Student: The target is a NIPSNAP domain-containing protein from unclassified Candidatus Bathyarchaeota. Its site spans helices and neighbouring strands, and the binder is an antibody Fv.

Target: MIYLVIIEKLTPQGRKDFKKVLEWQKRFDEWLMSHGATWKSVRHFVAEVGEPAYETWLEYPNYTAIDEDEERSKKFAQDPEFLELISPMGEWFQRVNSRIVKEI

Starting design: VH: QVQLQQSGPELVKPGVSVKISCKASGYTLTRYFMYWVKQRPGQGLEWIGWIFPKNGYTKYNEKFKGKATLTADTSSSTASMQLSSLTSEDSAVYFCARWAEGGMDYWGQGTSVTVSS VL: DIVLTQSPASLAVSLGQRATISCRASESLLSRFYNVFNWYQQKPGQPPKLLIYRADNLASGIPARFSGSGSRTDFTLTINPVEADDVATYYCQQSDFGWVTFGSGTKLEIK

Computed backbone of the complex, before any changes:
Amino acid sequence: MIYLVIIEKLTPQGRKDFKKVLEWQKRFDEWLMSHGATWKSVRHFVAEVGEPAYETWLEYPNYTAIDEDEERSKKFAQDPEFLELISPMGEWFQRVNSRIVKEI
Amino acid sequence: QVQLQQSGPELVKPGVSVKISCKASGYTLTRYFMYWVKQRPGQGLEWIGWIFPKNGYTKYNEKFKGKATLTADTSSSTASMQLSSLTSEDSAVYFCARWAEGGMDYWGQGTSVTVSS
Amino acid sequence: DIVLTQSPASLAVSLGQRATISCRASESLLSRFYNVFNWYQQKPGQPPKLLIYRADNLASGIPARFSGSGSRTDFTLTINPVEADDVATYYCQQSDFGWVTFGSGTKLEIK
């Protein structure tokens, strides 16, 4: 198994709007699943202790599935429904880093 | 057919504010992100931020937080950027650009802002 | 922040020859979905013009002699054959919808 791990921080507005963020996160995951996502699972975590973080873990069977997901998602950039769906992300999240990790 | 018409050049003194308008025609303003870009004379392109006009959500380049304010008026099909507390560093050409198909496919003609003492 | 480093800063190419412009991201372009990577052409006194979107797609009205390739950290714009109308500055750009970066630019001249 390999994982795409995206690490973000909630902005002050994202923390204030946290109920909306959770509702949005569910809608976002469901939208991706209904539009052919190739990941096997998605999980979201908030750091309880240590550096503040909002983590998204996408589980893929192999690198080919990641490449397929990237190719599939190219069309989303043209979809007005998707653009509206992602529009609040700029207000709520600050990017920290991302990586692909392999289960050993 | 898609057109972004920007307001005319601005010559202003330091410390004032200016508002640049970008009127969209030939497409539905509320369906696409509107980006704003700065270019100082003889220099490259610098992203200021974007707005999604339907709901007013924005994202700013951290460098421009407190300097630029992005708004949209859907009834007039106009996106606007206000630049506050102008200094000589704000002298530049400013562009609006529609984001579609993964890129900034239509650009305004640019608005020159000159800040002089 | 992702830094995009273009090389070369300037390039002189004979008419009919091949021009290659490189853009390297300071880190791999990873996102919740595909990162967007684009190329723009800008002539003096004009706004930028989209050439290539999503790494390798030719924008509407752009001649087939322009092409793009690359992924993750390394991207290339190719002009083949170079024509006189191609004298311009070229910019790469990335966006993951949360952050947008432009490269420093590459000036193309005919020698």

Tutor: The structures and binding effects we discuss are all computed, not measured. Numbering runs sequentially along each chain. Binder residues are marked heavy or light, and all others are the target's. Each trial is compared with the baseline, the best design so far.

Student: Does light Phe33→Tyr with light Phe97→Tyr improve binding?

Tutor: No, a predicted regression. The new hydroxyls hydrogen-bond to Asp69 and Glu8 respectively, but both positions leave Ile86, and light 33 also leaves Phe28 and Phe82. The bonds may not repay that lost hydrophobic packing here.

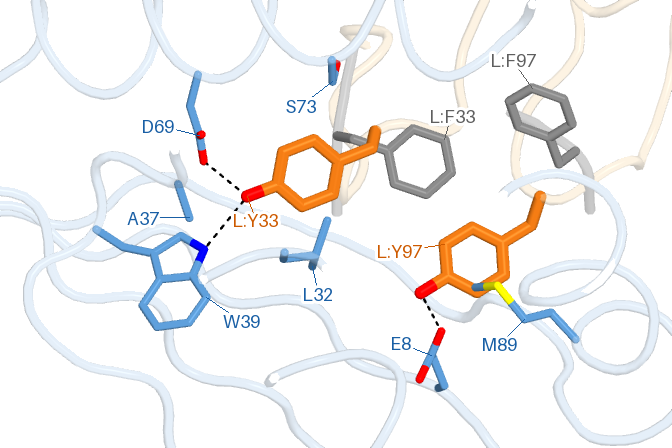
Light Phe33→Tyr and light Phe97→Tyr near Asp69 and Glu8, with old side chains gray, new ones orange and target residues blue. Here and below, any dashes link polar atoms that lie close in one sampled model; the text goes by what most predictions agree on, which may be fewer bonds.

Student: Any binding benefit from heavy Thr58→Ile with light Leu30→Phe?

Tutor: None, it's a predicted liability. Heavy 58 loses its hydrogen bond to Glu91. Light Phe30 still rests against Leu4, Ser98 and Ile100, but gives up Arg99 and a backbone hydrogen bond to Arg95.

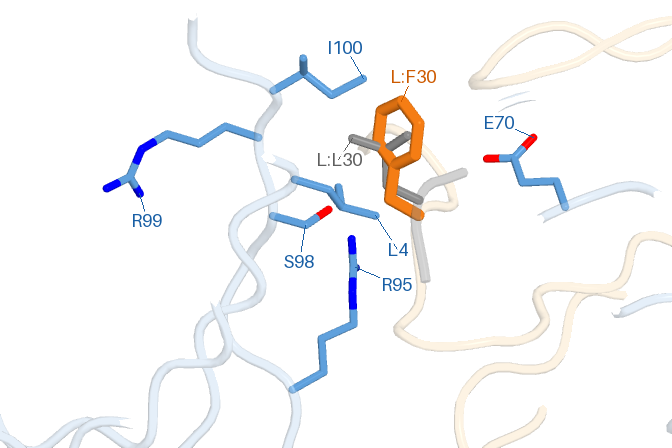
Light Leu30→Phe near Leu4, Ser98 and Ile100.

Student: Does heavy Phe33→His with heavy Gly102→Leu compromise binding?

Tutor: Yes, severely, in the prediction. Heavy Phe33 lies against Leu83, Ile86 and Ser87, while heavy Gly102 grazes Ala77. The variant cannot be placed reliably, so a too-polar ring or a crowded loop is only a guess.

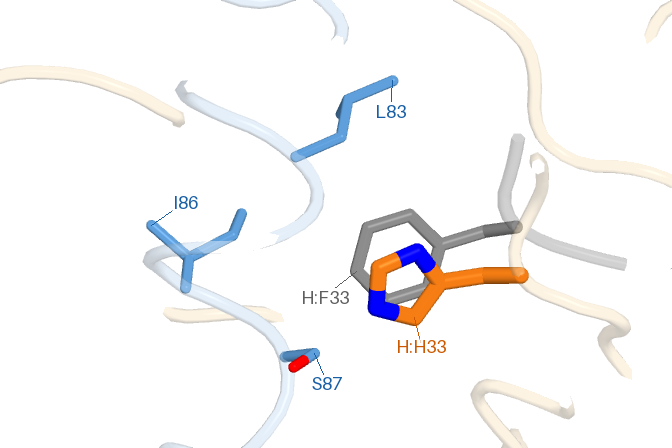
Heavy Phe33→His with Leu83, Ile86 and Ser87.

Student: Is heavy Gly102→Ile with light Ser31→Arg an improvement?

Tutor: No, a large predicted regression. Both small originals only brush the target, and the variant has no trustworthy model. Bulk at heavy 102 is common to this trial and the previous one, though never tested alone.

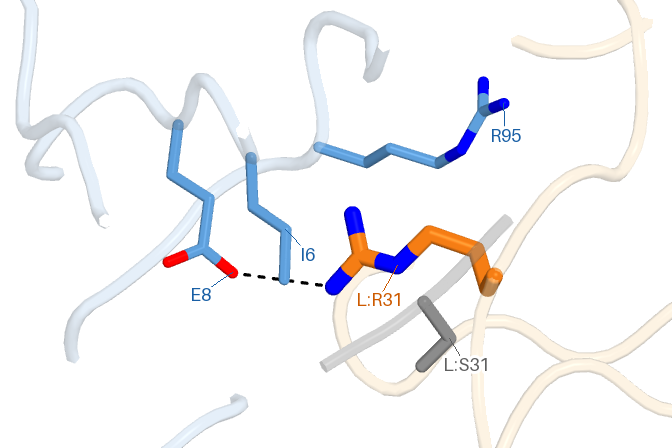
Light Ser31→Arg with Ile6, Glu8 and Arg95.

Student: Any benefit from heavy Ala100→Thr with heavy Glu101→Leu?

Tutor: Yes, a predicted benefit, and both enter the baseline. Heavy 100 goes from no stable contact to touching Gln78 and Leu83. Heavy 101 trades Gln78 for Ala77, Phe82 and Ile86, with a backbone hydrogen bond to Ala77. Leucine plausibly suits that greasy patch better than a charge does.

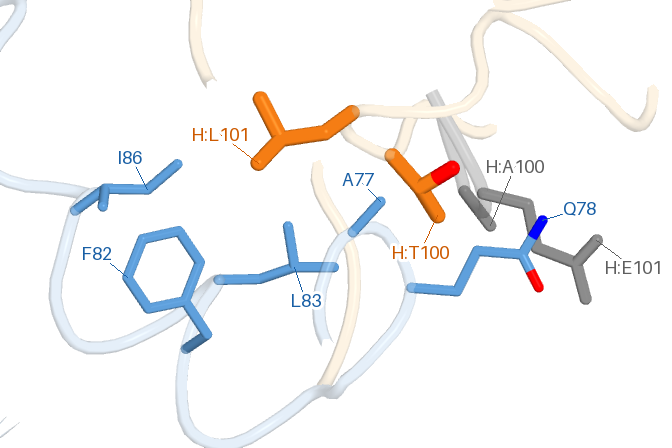
Heavy Ala100→Thr and heavy Glu101→Leu near Ala77, Phe82 and Leu83, with the old binder overlaid on the new pose.

Student: On this baseline, does light Phe33→Tyr with light Phe97→Tyr compromise binding?

Tutor: Yes, it is predicted to. The bonds to Asp69 and Glu8 form again, while light 33 leaves Phe28 and light 97 leaves Ile86. New hydrogen bonds need not mean a net gain.

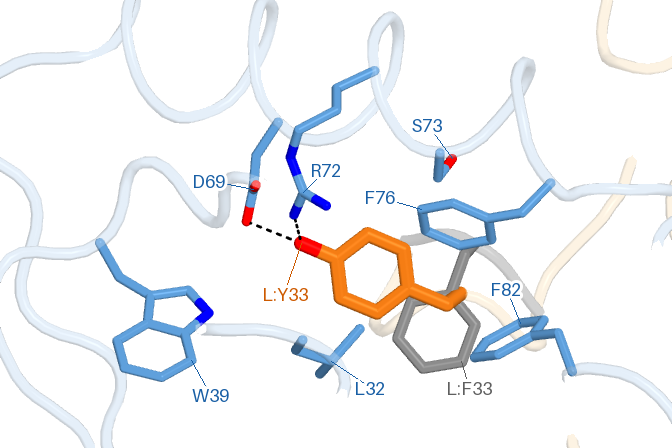
Light Phe33→Tyr near Leu32, Asp69 and Phe76.

Student: Does heavy Thr100→Leu with light Phe97→Pro improve binding?

Tutor: No, a computed regression. Heavy 100 loses Leu83, and neighbouring heavy Leu101 loses its bond to Ala77. Proline scarcely reaches Ile86 and Met89, which the aromatic ring covers.

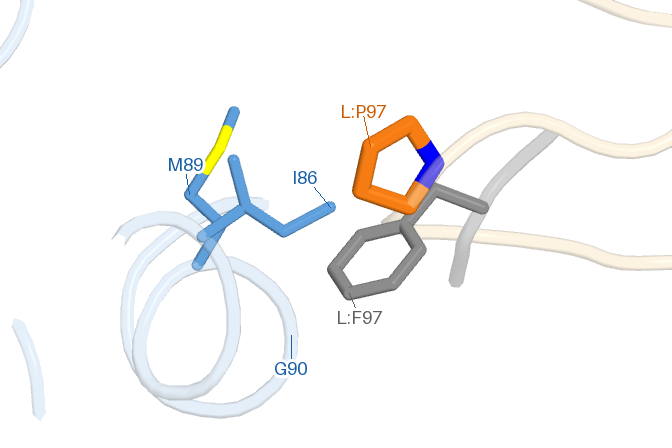
Light Phe97→Pro near Ile86 and Met89.

Student: Any benefit from heavy Tyr32→Arg, heavy Leu101→Asn and light Phe33→Ile?

Tutor: None, a modelled liability. Heavy 32 largely leaves Leu83, heavy 101 retreats from its hydrophobic patch to Gln78, and light 33 loses Phe28, Leu32 and Phe82. All three shed nonpolar contact, so none can be singled out.

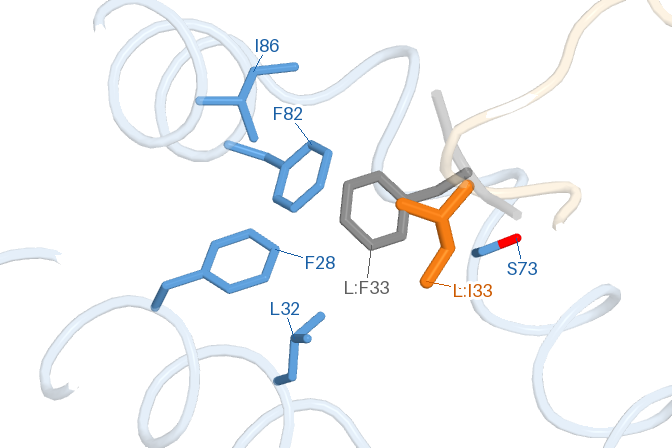
Light Phe33→Ile near Phe28, Ser73 and Phe82.

Student: Does heavy Arg31→Asn with light Arg32→Phe compromise binding?

Tutor: No, it's a predicted improvement, and both are carried forward. Heavy 31 touches Pro80 either way. Light 32 exchanges Ile6 for Leu4, Trp39, Leu58 and Asp69. That mostly hydrophobic setting may favor a ring, although the two mutations aren't separated.

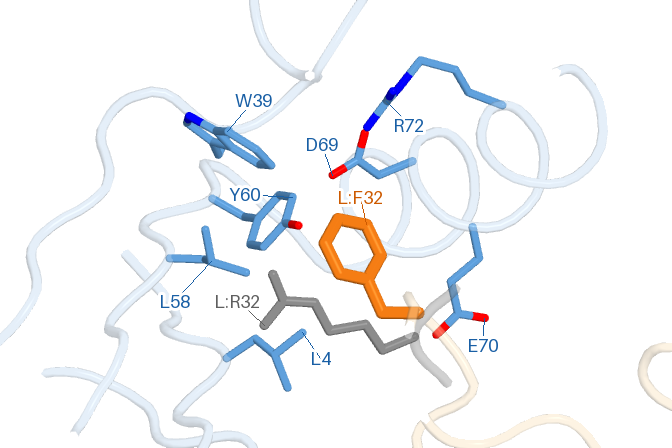
Light Arg32→Phe near Leu4, Trp39 and Leu58.

Student: Is heavy Asn31→Met with heavy Phe33→Ala an improvement?

Tutor: No, a large predicted regression, with no dependable structure. In the baseline, heavy Asn31 meets Pro80 and heavy Phe33 covers Leu83 and Ile86. Both trials replacing that ring fare very badly, suggesting it matters.

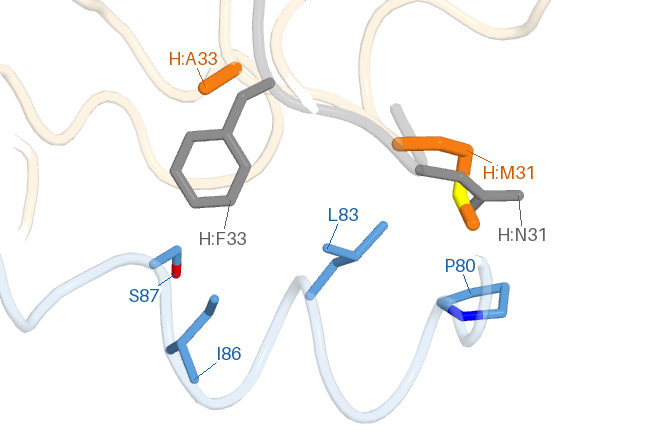
Heavy Asn31→Met and heavy Phe33→Ala with Pro80, Leu83 and Ile86.

Student: Any benefit from heavy Asn31→Gly, heavy Tyr32→Pro and light Ser28→Gly?

Tutor: None, it's a major predicted liability. The heavy pair loses its packing against Pro80 and Leu83, and light 28 loses faint contact with Arg95 and Ser98. Glycine and proline may also reshape the heavy loop.

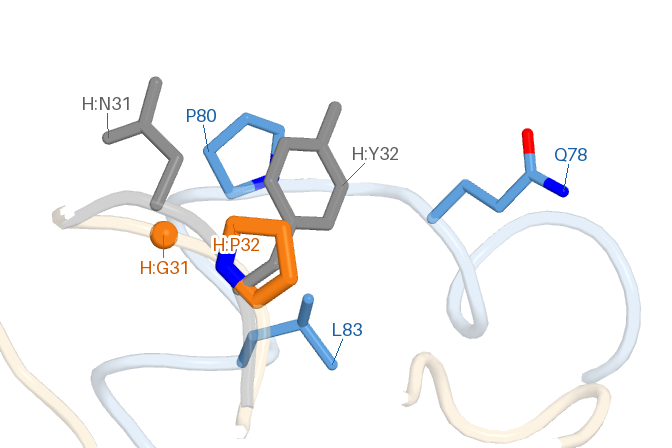
Heavy Asn31→Gly and heavy Tyr32→Pro near Pro80 and Leu83.

Student: Do light Phe33→Tyr, light Phe97→Tyr and light Gly98→Ser compromise binding?

Tutor: No, they bring a predicted improvement and join the baseline. Light 33 leaves Phe28 and Phe82 but hydrogen-bonds to Trp39, Asp69 and Arg72. Light 97 leaves Ile86, keeps Met89, and bonds to Glu8 and the Arg95 backbone. Light 98, previously without lasting contact, bonds to Gln94 and that same backbone.

The serine may tip the balance, but heavy Asn31 and light Phe32 are also new since the tyrosines' earlier trials, so it can't take sole credit.

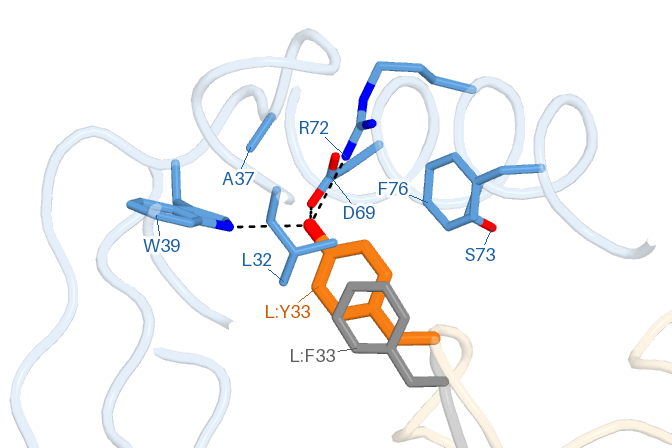
Light Phe33→Tyr near Trp39, Asp69 and Arg72.

Student: Do heavy Leu101→His, light Phe32→Leu and light Tyr97→Arg improve binding?

Tutor: No, a large computed regression. Heavy 101 loses Leu83 and Ile86. Light 32, now lying against Asp69, Glu70 and Ser73, loses Ser73. Light Arg97 forms a salt bridge with Glu8 but abandons Gly90, Phe93 and the Arg95 backbone.

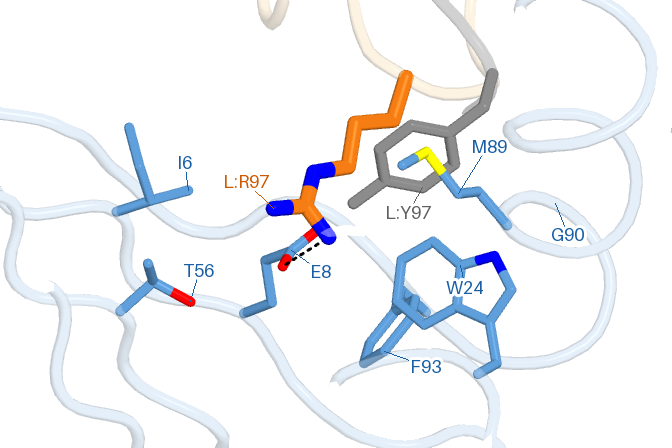
Light Tyr97→Arg near Glu8, Met89 and Phe93.

Student: Any benefit from heavy Tyr57→Val with light Tyr33→Ile?

Tutor: No predicted benefit, no harm, so the baseline stays. Heavy 57 keeps Glu91 but loses Ser87 and Pro88. Light 33 swaps its contacts, hydrogen bonds included, for Phe28 and Phe82, whose hydrophobic packing may compensate.

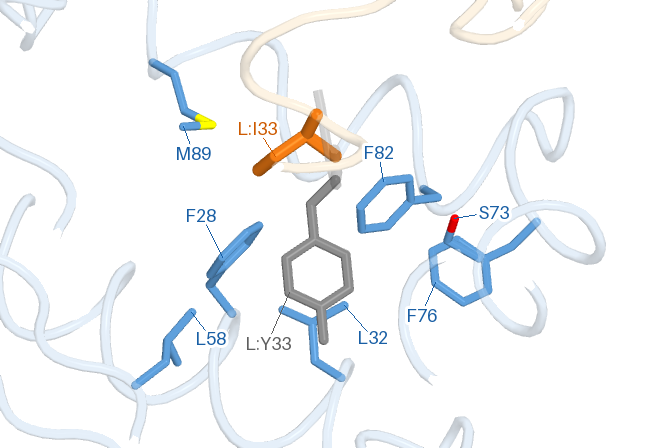
Light Tyr33→Ile near Phe28 and Phe82.

Student: Does heavy Phe52→Val with light Ser31→Gly compromise binding?

Tutor: Yes, in the prediction. The shorter valine keeps Ser87 but no longer reaches Leu83 or Glu84. Light 31 is marginal either way, though nearby light Tyr34 loses its hydrogen bond to Glu8.

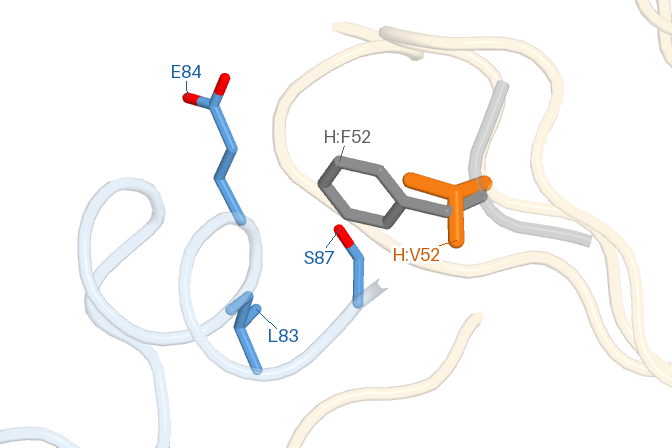
Heavy Phe52→Val near Leu83, Glu84 and Ser87.

Student: Is light Ser31→Gly with light Tyr97→Arg an improvement?

Tutor: No, a predicted regression. Light 31 still only skims the surface. Light Arg97 pairs with Glu8 but loses Phe93 and the Arg95 backbone, while light Tyr34 and light Ser98 lose bonds to Glu8 and Gln94 respectively. A salt bridge seems a poor substitute for that network.

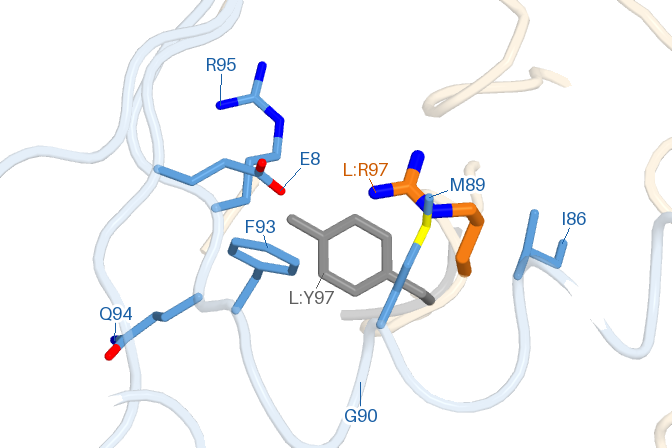
Light Tyr97→Arg near Glu8, Gln94 and Arg95.

Student: Which design comes out best overall?

Tutor: The one carrying heavy Asn31, Thr100 and Leu101 with light Phe32, Tyr33, Tyr97 and Ser98. Its predicted binding is far better than the start's, and its interface is modelled with confidence.

Final design: VH: QVQLQQSGPELVKPGVSVKISCKASGYTLTNYFMYWVKQRPGQGLEWIGWIFPKNGYTKYNEKFKGKATLTADTSSSTASMQLSSLTSEDSAVYFCARWTLGGMDYWGQGTSVTVSS VL: DIVLTQSPASLAVSLGQRATISCRASESLLSFYYNVFNWYQQKPGQPPKLLIYRADNLASGIPARFSGSGSRTDFTLTINPVEADDVATYYCQQSDYSWVTFGSGTKLEIK

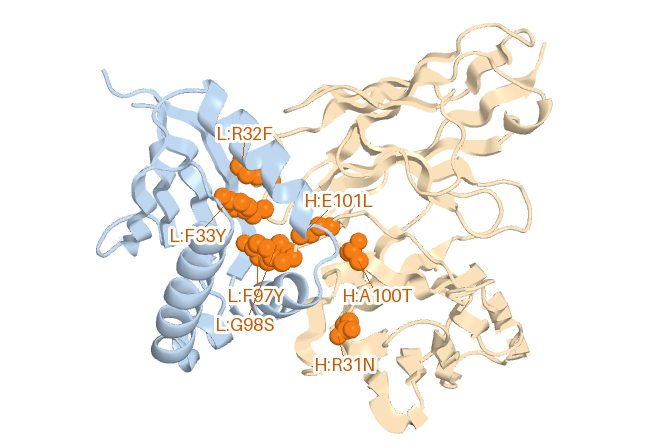
The final complex, target pale blue and binder pale orange, with side chains that differ from the start as orange spheres.

Student: So what does this target want from a binder?

Tutor: The predictions favor nonpolar cover from Phe82 to Ser87: aromatics at heavy 32, 33 and 52, and leucine at heavy 101 beside heavy Thr100. On the strands, they favor light Leu30 for packing, and hydroxyl-bearing side chains at light 34, 97 and 98 for bonds to Glu8, Gln94 and the Arg95 backbone. Phenylalanine appears to suit light 32, while light 33 takes tyrosine or isoleucine depending on context.

They disfavor shrinking the heavy aromatics, polar residues at heavy 101, bulk at heavy 102, glycine and proline at heavy 31 and 32, and arginine or proline at light 97. Since the mutations come in groups, each preference remains an inference.